Minibinder variants against late endosomal/lysosomal adaptor and MAPK and MTOR activator 5

The target is late endosomal/lysosomal adaptor and MAPK and MTOR activator 5, from Mucoromycotina.

Target sequence: MESELISTLDNLANKEGVKGVLVADEKGLCLGVRGIAKPDAAAFITSIANTARHLDYTQEDKVECPTINVEFENNHVVIRNEGTFTLAIFM

Starting binder sequence: NPPPARWFKVLVMPNGGPAENFRTYYHDRRTGEIIPAEELPPDADYAGPDLSDAQIVAMHEREPAIIDAGMRKSLGRN

Predicted complex (target, then binder):
């Protein structure tokens, strides 16, 4: 698991346009970061992902892990919750 | 560095849906609340530019593919 996580972080951090990467578990604990991402952002990112999943969905419309984009002054963060992990790409 | 804006724009893009299904929300940095765009105070300071429909479509197509590729590598999938 750790080597697979490390490979994912490095691979994503190397893609064009990616400034940082964060992976968190279902509880909001940071599992790893690269680039401009800081571990203390994990709770914030997980909170946004969990809240956003419930905003416009009716009962029985299963969430297929919507893509969430948070806009900052100089970049944006793309967030995806995939079961037990939350992945954030800083772009 | 100036302090970050109080409100952050949050775009929720359903996986696989058309671009017009995007919803815009704002996150209040002080309270943790996320509100619909229609409820944002008219003089609120928020981060990020307003996006055109074409820009939203481009994000919907490009950025989920980057995430999907990363998740496949993480899970050992092809």
């Amino acid at each position: 698991m750790e080597s697979e996580l490390i490979s994912t972080l490095d691979n994503l951090a190397n893609k064009e346009g990616v400034k940082g990467v964060l992976v968190a578990d279902e509880k909001g604990l940071c599992l790893g970061v690269r680039g401009i991402a800081k571990p203390d952002a994990a709770a914030f990112i997980t909170s946004i992902a969990n809240t956003a999943r419930h905003l416009d969905y009716t009962q029985e419309d299963k969430v297929e892990c919507p893509t969430i984009n948070v806009e900052f002054e100089n970049n944006h963060v793309v967030i995806r919750n995939e079961g037990t992990f939350t992945l954030a790409i800083f772009m | 560095n100036p302090p970050p804006a109080r409100w952050f724009k949050v775009l929720v893009m359903p996986n696989g849906g058309p671009a017009e299904n995007f919803r815009t929300y704002y996150h209040d940095r002080r309270t943790g609340e996320i509100i619909p765009a229609e409820e944002l105070p008219p003089d609120a300071d928020y981060a990020g530019p307003d996006l055109s429909d074409a820009q939203i479509v481009a994000m919907h197509e490009r950025e989920p593919a980057i995430i999907d590729a990363g998740m496949r590598k993480s899970l050992g999938r092809n």

Every structure and binding outcome here is predicted, and none is measured.

Predicted binding after F8L is far better than that of the starting design. In the binder's first strand, Phe8 rests against target Phe44 and Phe72. Leu8 keeps both and adds target Val70, so the smaller, more flexible side chain probably fits this hydrophobic patch better. Binder Arg29 also gains a salt bridge to target Glu73. The substitution is carried forward.

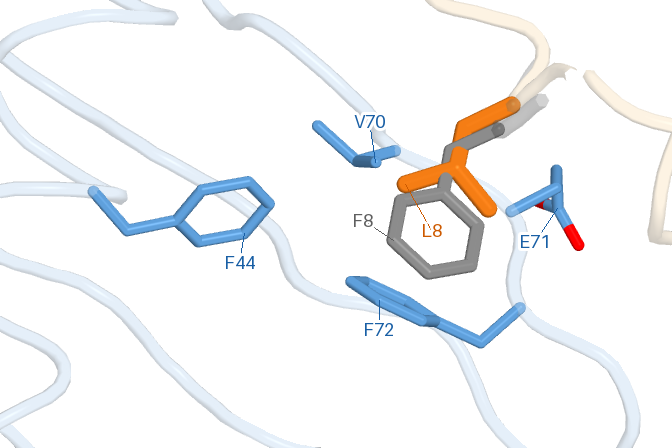
F8L beside target Phe44, Val70 and Phe72, with the old side chain gray, the new one orange and target residues blue. Only one of the repeated predictions is pictured each time, with dashes for its possible hydrogen bonds; only those that persist from model to model count as bonds in the text.

Modelling of H60T places it below the best design so far. In the binder's helix, His60 hydrogen-bonds to target Glu71 and His76, whereas the shorter threonine lies against target Val78. Binder Arg23 also loses its salt bridge to target Asp56, which may contribute.

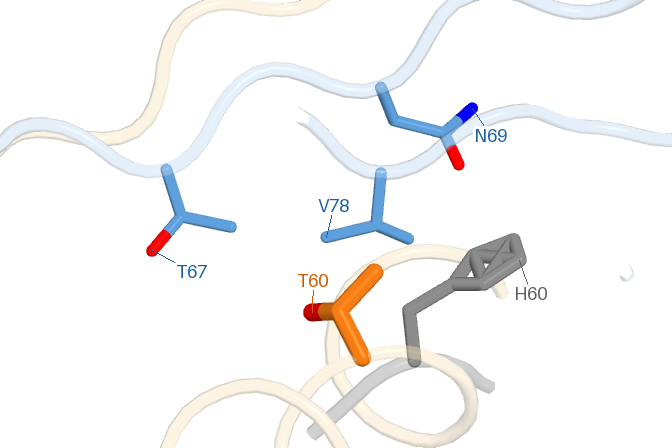
H60T near target Thr67, Asn69 and Val78, with the old binder laid onto the new pose.

The binder is altered by M13Y, H60K and G70Y, and its predicted grip stays about as it was. Binder Tyr13 keeps the backbone hydrogen bond to target Thr67, and Lys60 trades the histidine's hydrogen bonds for contact with that threonine. In the helix, Tyr70 meets target Leu12, which glycine only grazes. Gains and losses may cancel.

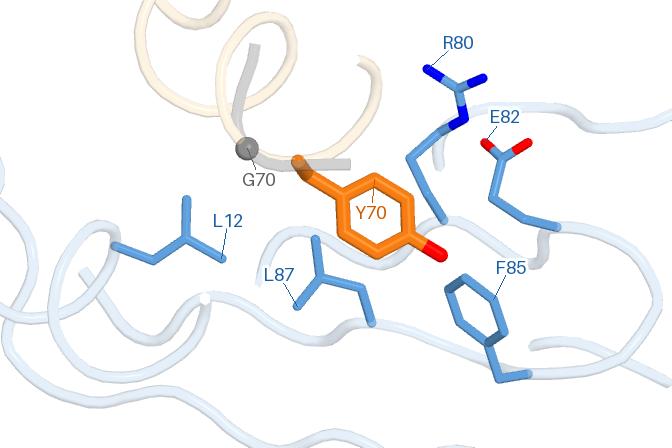
G70Y near target Leu12, Phe85 and Leu87, with the old binder laid onto the new pose.

The thing to know about V12I, E63I and I66L together is that they weaken the predicted interaction. Binder Ile12 adds contact with target Ala52 and Asp56, and Leu66 with target Leu12. However, isoleucine cannot make the hydrogen bond from binder Glu63 to target His76, and binder Arg23 loses its salt bridge. The polar losses may outweigh the added packing.

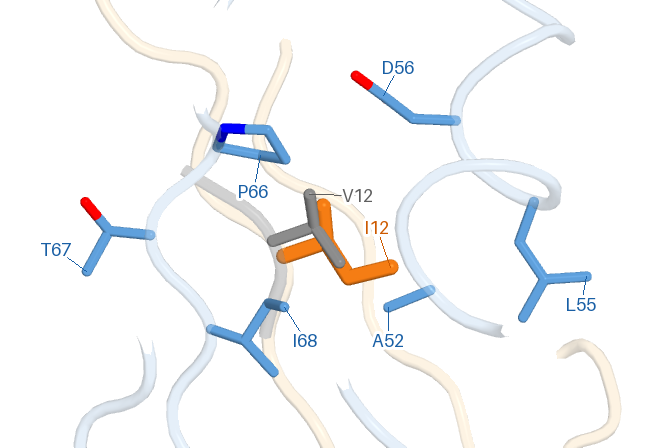
V12I near target Ala52, Asp56 and Pro66.

When it comes to E63I, D68F and R72T, all in the helix, predicted binding gets worse. The hydrogen bond from binder Glu63 to target His76 goes again, as does the salt bridge of binder Arg23. Phe68 merely leans on target Arg80, where aspartate pairs with its charge, and position 72 makes no lasting contact either way. Lost polar pairing is a plausible cause, though no substitution is isolated.

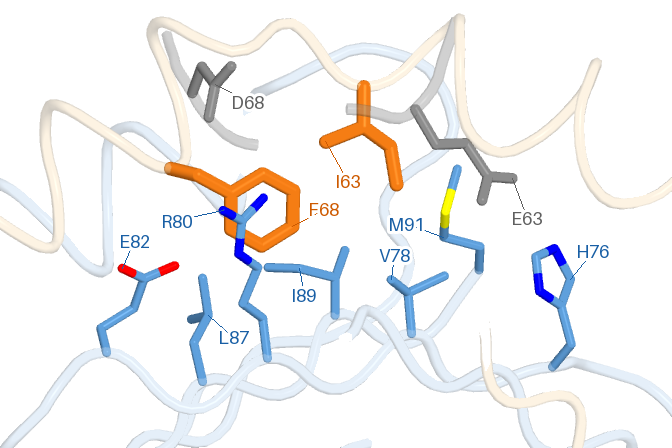
E63I and D68F near target His76, Arg80 and Met91.

With M59R, binding is expected to stay level with the best design so far. Met59, in the binder's helix, has no steady partner, while arginine forms a salt bridge with target Glu71 and lies against target His76. Binder His60 loses its own hydrogen bond to that glutamate, so one interaction may simply replace another.

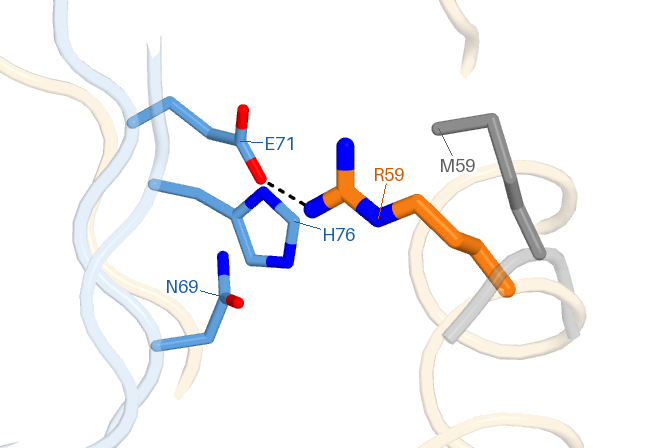
M59R beside target Asn69, Glu71 and His76.

Predicted binding after I35W is worse than that of the best design so far. Neither side chain at this third-strand position holds a contact with the target. Some packing is lost elsewhere, including binder Pro14 on target Val63, but the local contacts do not explain the result.

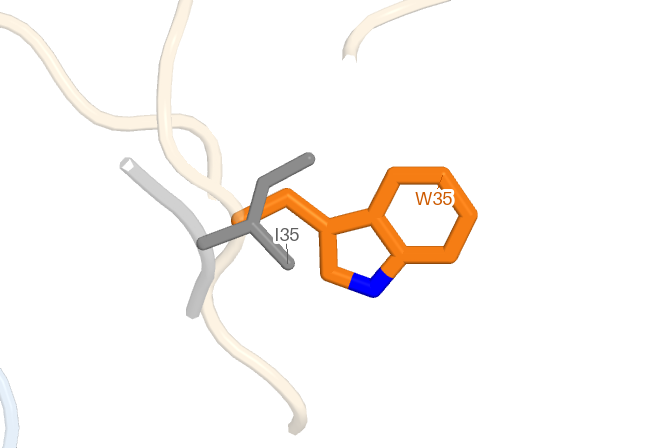
I35W, with no target residue close enough to draw.

Modelling of the candidate with A5Y, V10N and E63H places it far below the best design so far, with no reliable bound arrangement. Before the change, binder Ala5 and Glu63 hydrogen-bond to target Glu73 and His76 respectively, and binder Val10 sits on target Val70. A polar asparagine may suit that hydrophobic spot poorly, but the effects cannot be separated.

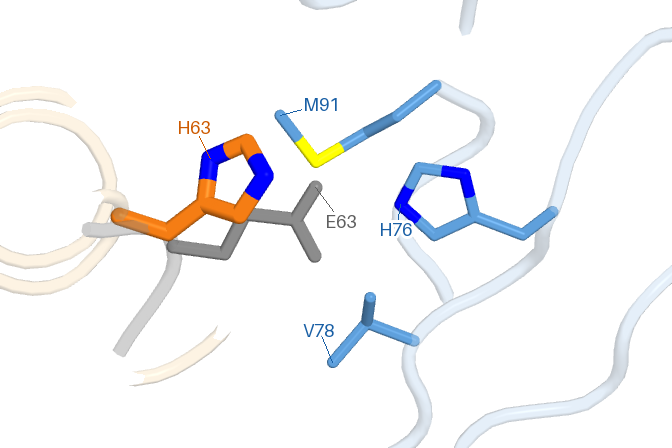
E63H near target His76, Val78 and Met91, with the variant laid onto the earlier design's pose.

A5P leaves the binder's predicted grip much as it was. In the loop before the first strand, Ala5 makes a backbone hydrogen bond to target Glu73. Proline rests against that residue instead, apparently an even exchange.

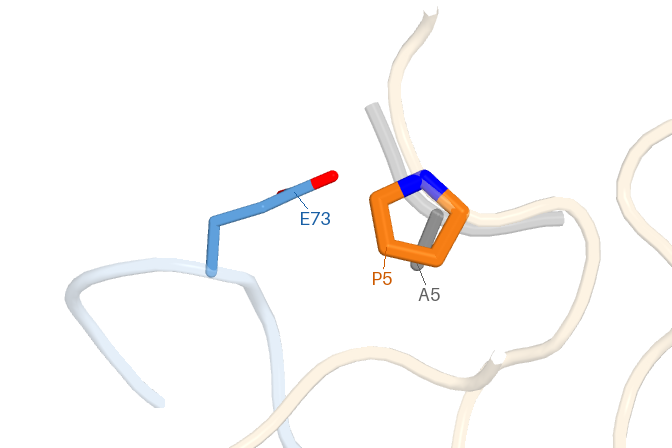
A5P beside target Glu73.

Together, N15Y, M71E and K73H weaken the predicted interaction. Binder Met71 lies against target Glu82 and Leu87; glutamate loses the leucine and puts a negative charge beside Glu82, which is probably unfavorable. Binder His73 gives up the lysine's contact with target Glu4, and loop position 15 only skims the target with either side chain. The share of each substitution is unknown.

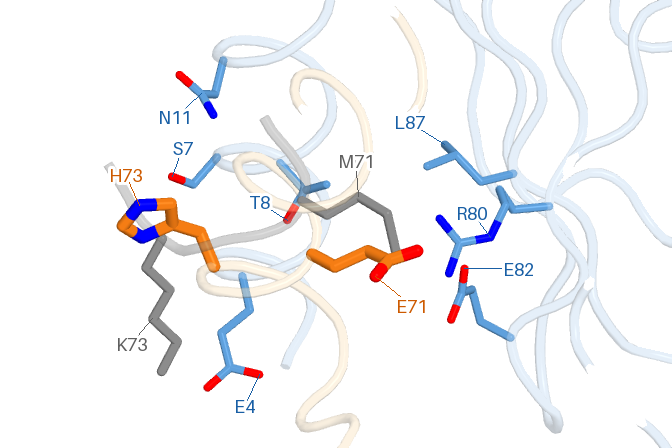
M71E and K73H near target Glu4, Thr8, Glu82 and Leu87.

When it comes to H27L, predicted binding gets worse. Histidine and leucine at this second-strand position both touch target Phe44 and Ile48, so the local contacts offer no explanation. Losses elsewhere, including the hydrogen bond from binder His60 to target Glu71, may matter.

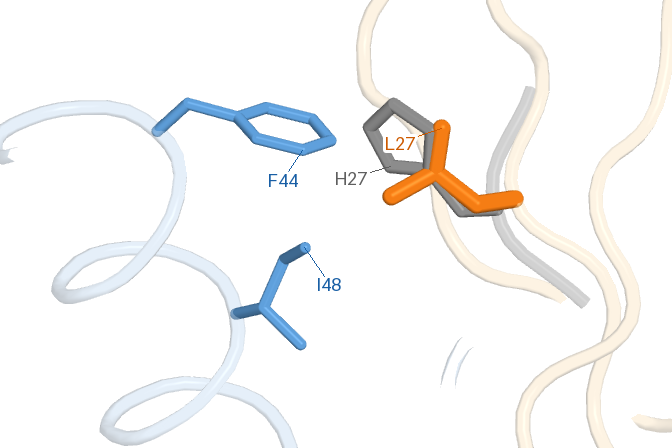
H27L beside target Phe44 and Ile48.

With L8V, N15W and A47Y, binding is expected to fall sharply relative to the best design so far, and the binder cannot be placed with confidence. Beforehand, binder Leu8 covers target Phe44, Val70 and Phe72, loop residue Ala47 fits against target Phe72 and Glu73, and binder Asn15 is peripheral. Valine may be too short or the aromatic rings too bulky; this candidate cannot distinguish them.

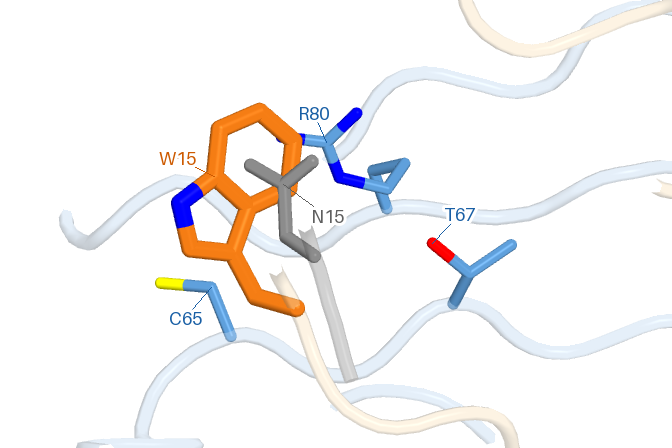
N15W near target Cys65, Thr67 and Arg80.

Predicted binding after M13F, M59R and P64D is better than that of the best design so far. Binder Phe13 keeps the backbone bond to target Thr67 and extends over target Asn69. Arg59 pairs with target Glu71 and hydrogen-bonds to target Asn69 and His76. In the helix, Asp64 forms a salt bridge with target Arg80, which proline hardly reaches. Since M59R alone is neutral, the gain probably needs at least one of the others. All three are carried forward.

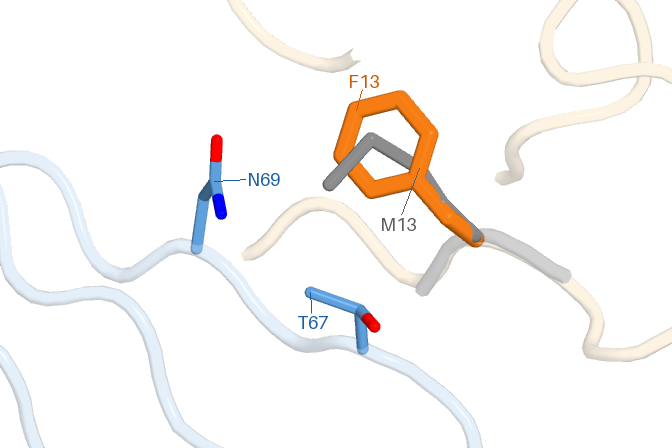
M13F beside target Thr67 and Asn69.

Modelling of F13Y places it level with the best design so far. Tyrosine keeps the backbone bond and packing with target Thr67 but loses target Asn69, suggesting that this side-chain contact is dispensable. The binder retains Phe13.

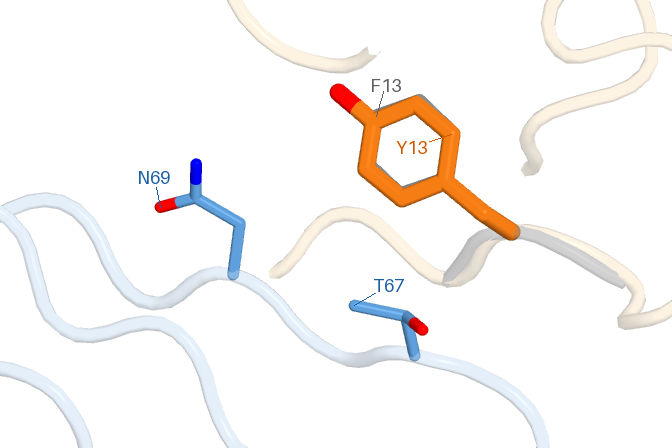
F13Y beside target Thr67 and Asn69.

The binder is altered by D45E, and its predicted grip is essentially unchanged. This loop position keeps its negative charge and has no persistent target contact at either length, which is consistent with the outcome.

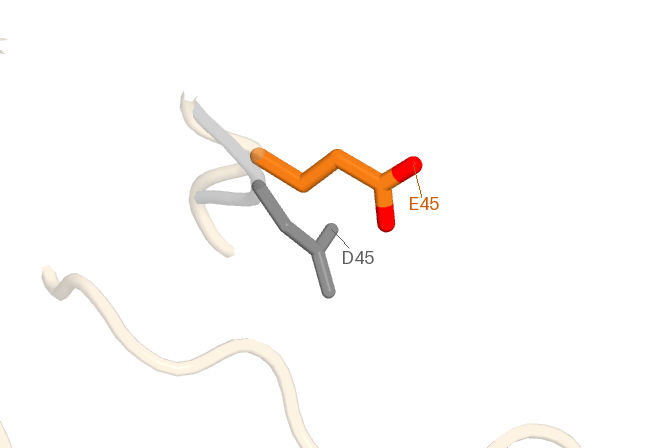
D45E, with no target residue close enough to draw.

The thing to know about R72D is that it leaves the predicted interaction about the same. Neither side chain at this helix position steadily engages the target, which probably explains why reversing the charge is tolerated.

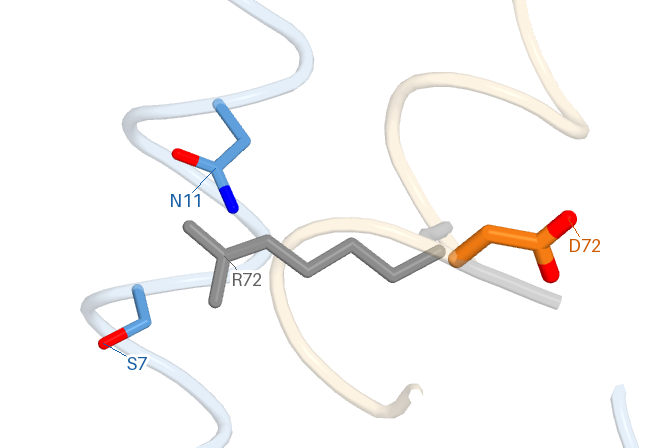
R72D near target Ser7 and Asn11.

As for N15D, predicted binding stays where it was. Binder Asn15 now hydrogen-bonds to the backbone of target Glu64. Aspartate loses that bond and brings a like charge near the glutamate, but touches target Cys65. The loop seems able to absorb the trade.

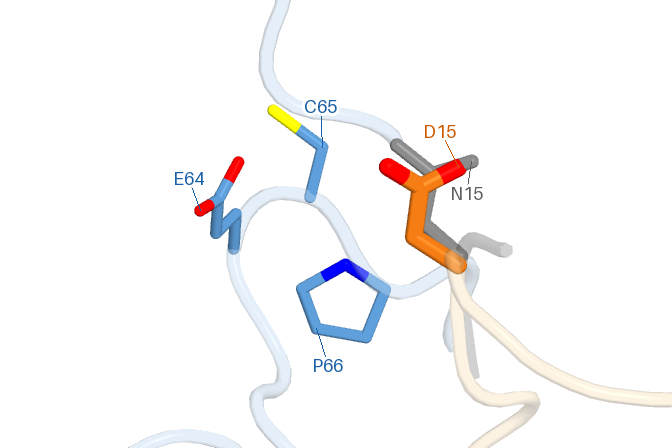
N15D near target Glu64, Cys65 and Pro66.

With S74L, binding is expected to increase relative to the best design so far. Ser74, late in the binder's helix, has no stable target contact in that design. Leucine reaches target Leu5, Thr8, Val23 and Phe85, and probably helps by filling a largely hydrophobic pocket that the small, polar serine leaves open. Binder Asp64 also gains a hydrogen bond to target Thr67. The substitution is kept.

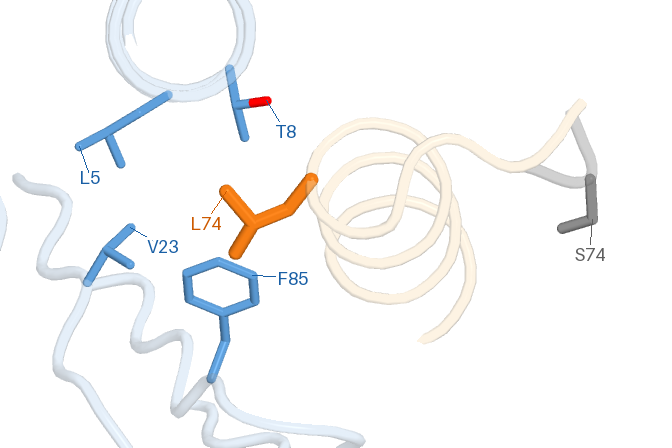
S74L among target Leu5, Thr8, Val23 and Phe85, with the old binder laid onto the new pose.

The best design overall carries F8L, M13F, M59R, P64D and S74L. It is predicted to bind far better than the start, with a confidently modelled interface.

Final sequence: NPPPARWLKVLVFPNGGPAENFRTYYHDRRTGEIIPAEELPPDADYAGPDLSDAQIVARHEREDAIIDAGMRKLLGRN

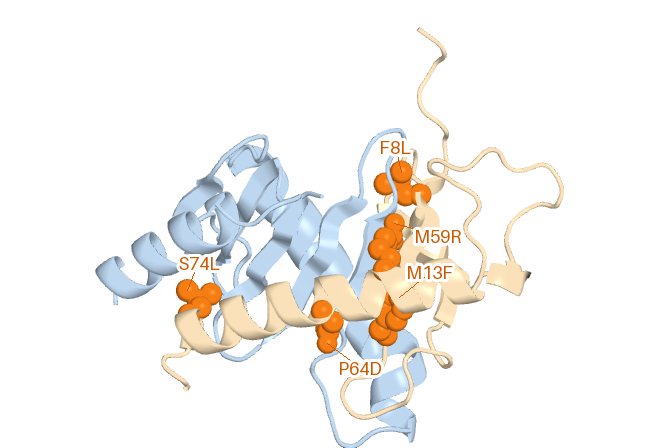
The whole final complex, with the target pale blue, the binder pale orange and side chains that differ from the start as orange spheres.

The predictions favor a binder whose first strand pairs, through the backbone at positions 9, 11 and 13, with target Glu71, Asn69 and Thr67. They favor leucine at two hydrophobic sites, each supported by a single substitution: binder position 8, against target Val70 and Phe72, and position 74, against target Leu5, Val23 and Phe85. Along the helix, the favored design combines nonpolar Ile67 and Met71 with matched polar groups: Arg59 for target Glu71, Glu63 for target His76, and Asp64 and Asp68 for target Arg80. In the second strand it keeps His27 and the salt bridge from Arg23 to target Asp56.

The predictions disfavor H60T, H27L and I35W individually. Less directly, the combined candidates argue against removing the binder's acids at 63 and 68, placing an acid at 71 beside target Glu82, making position 10 polar, shortening Leu8 or crowding position 47.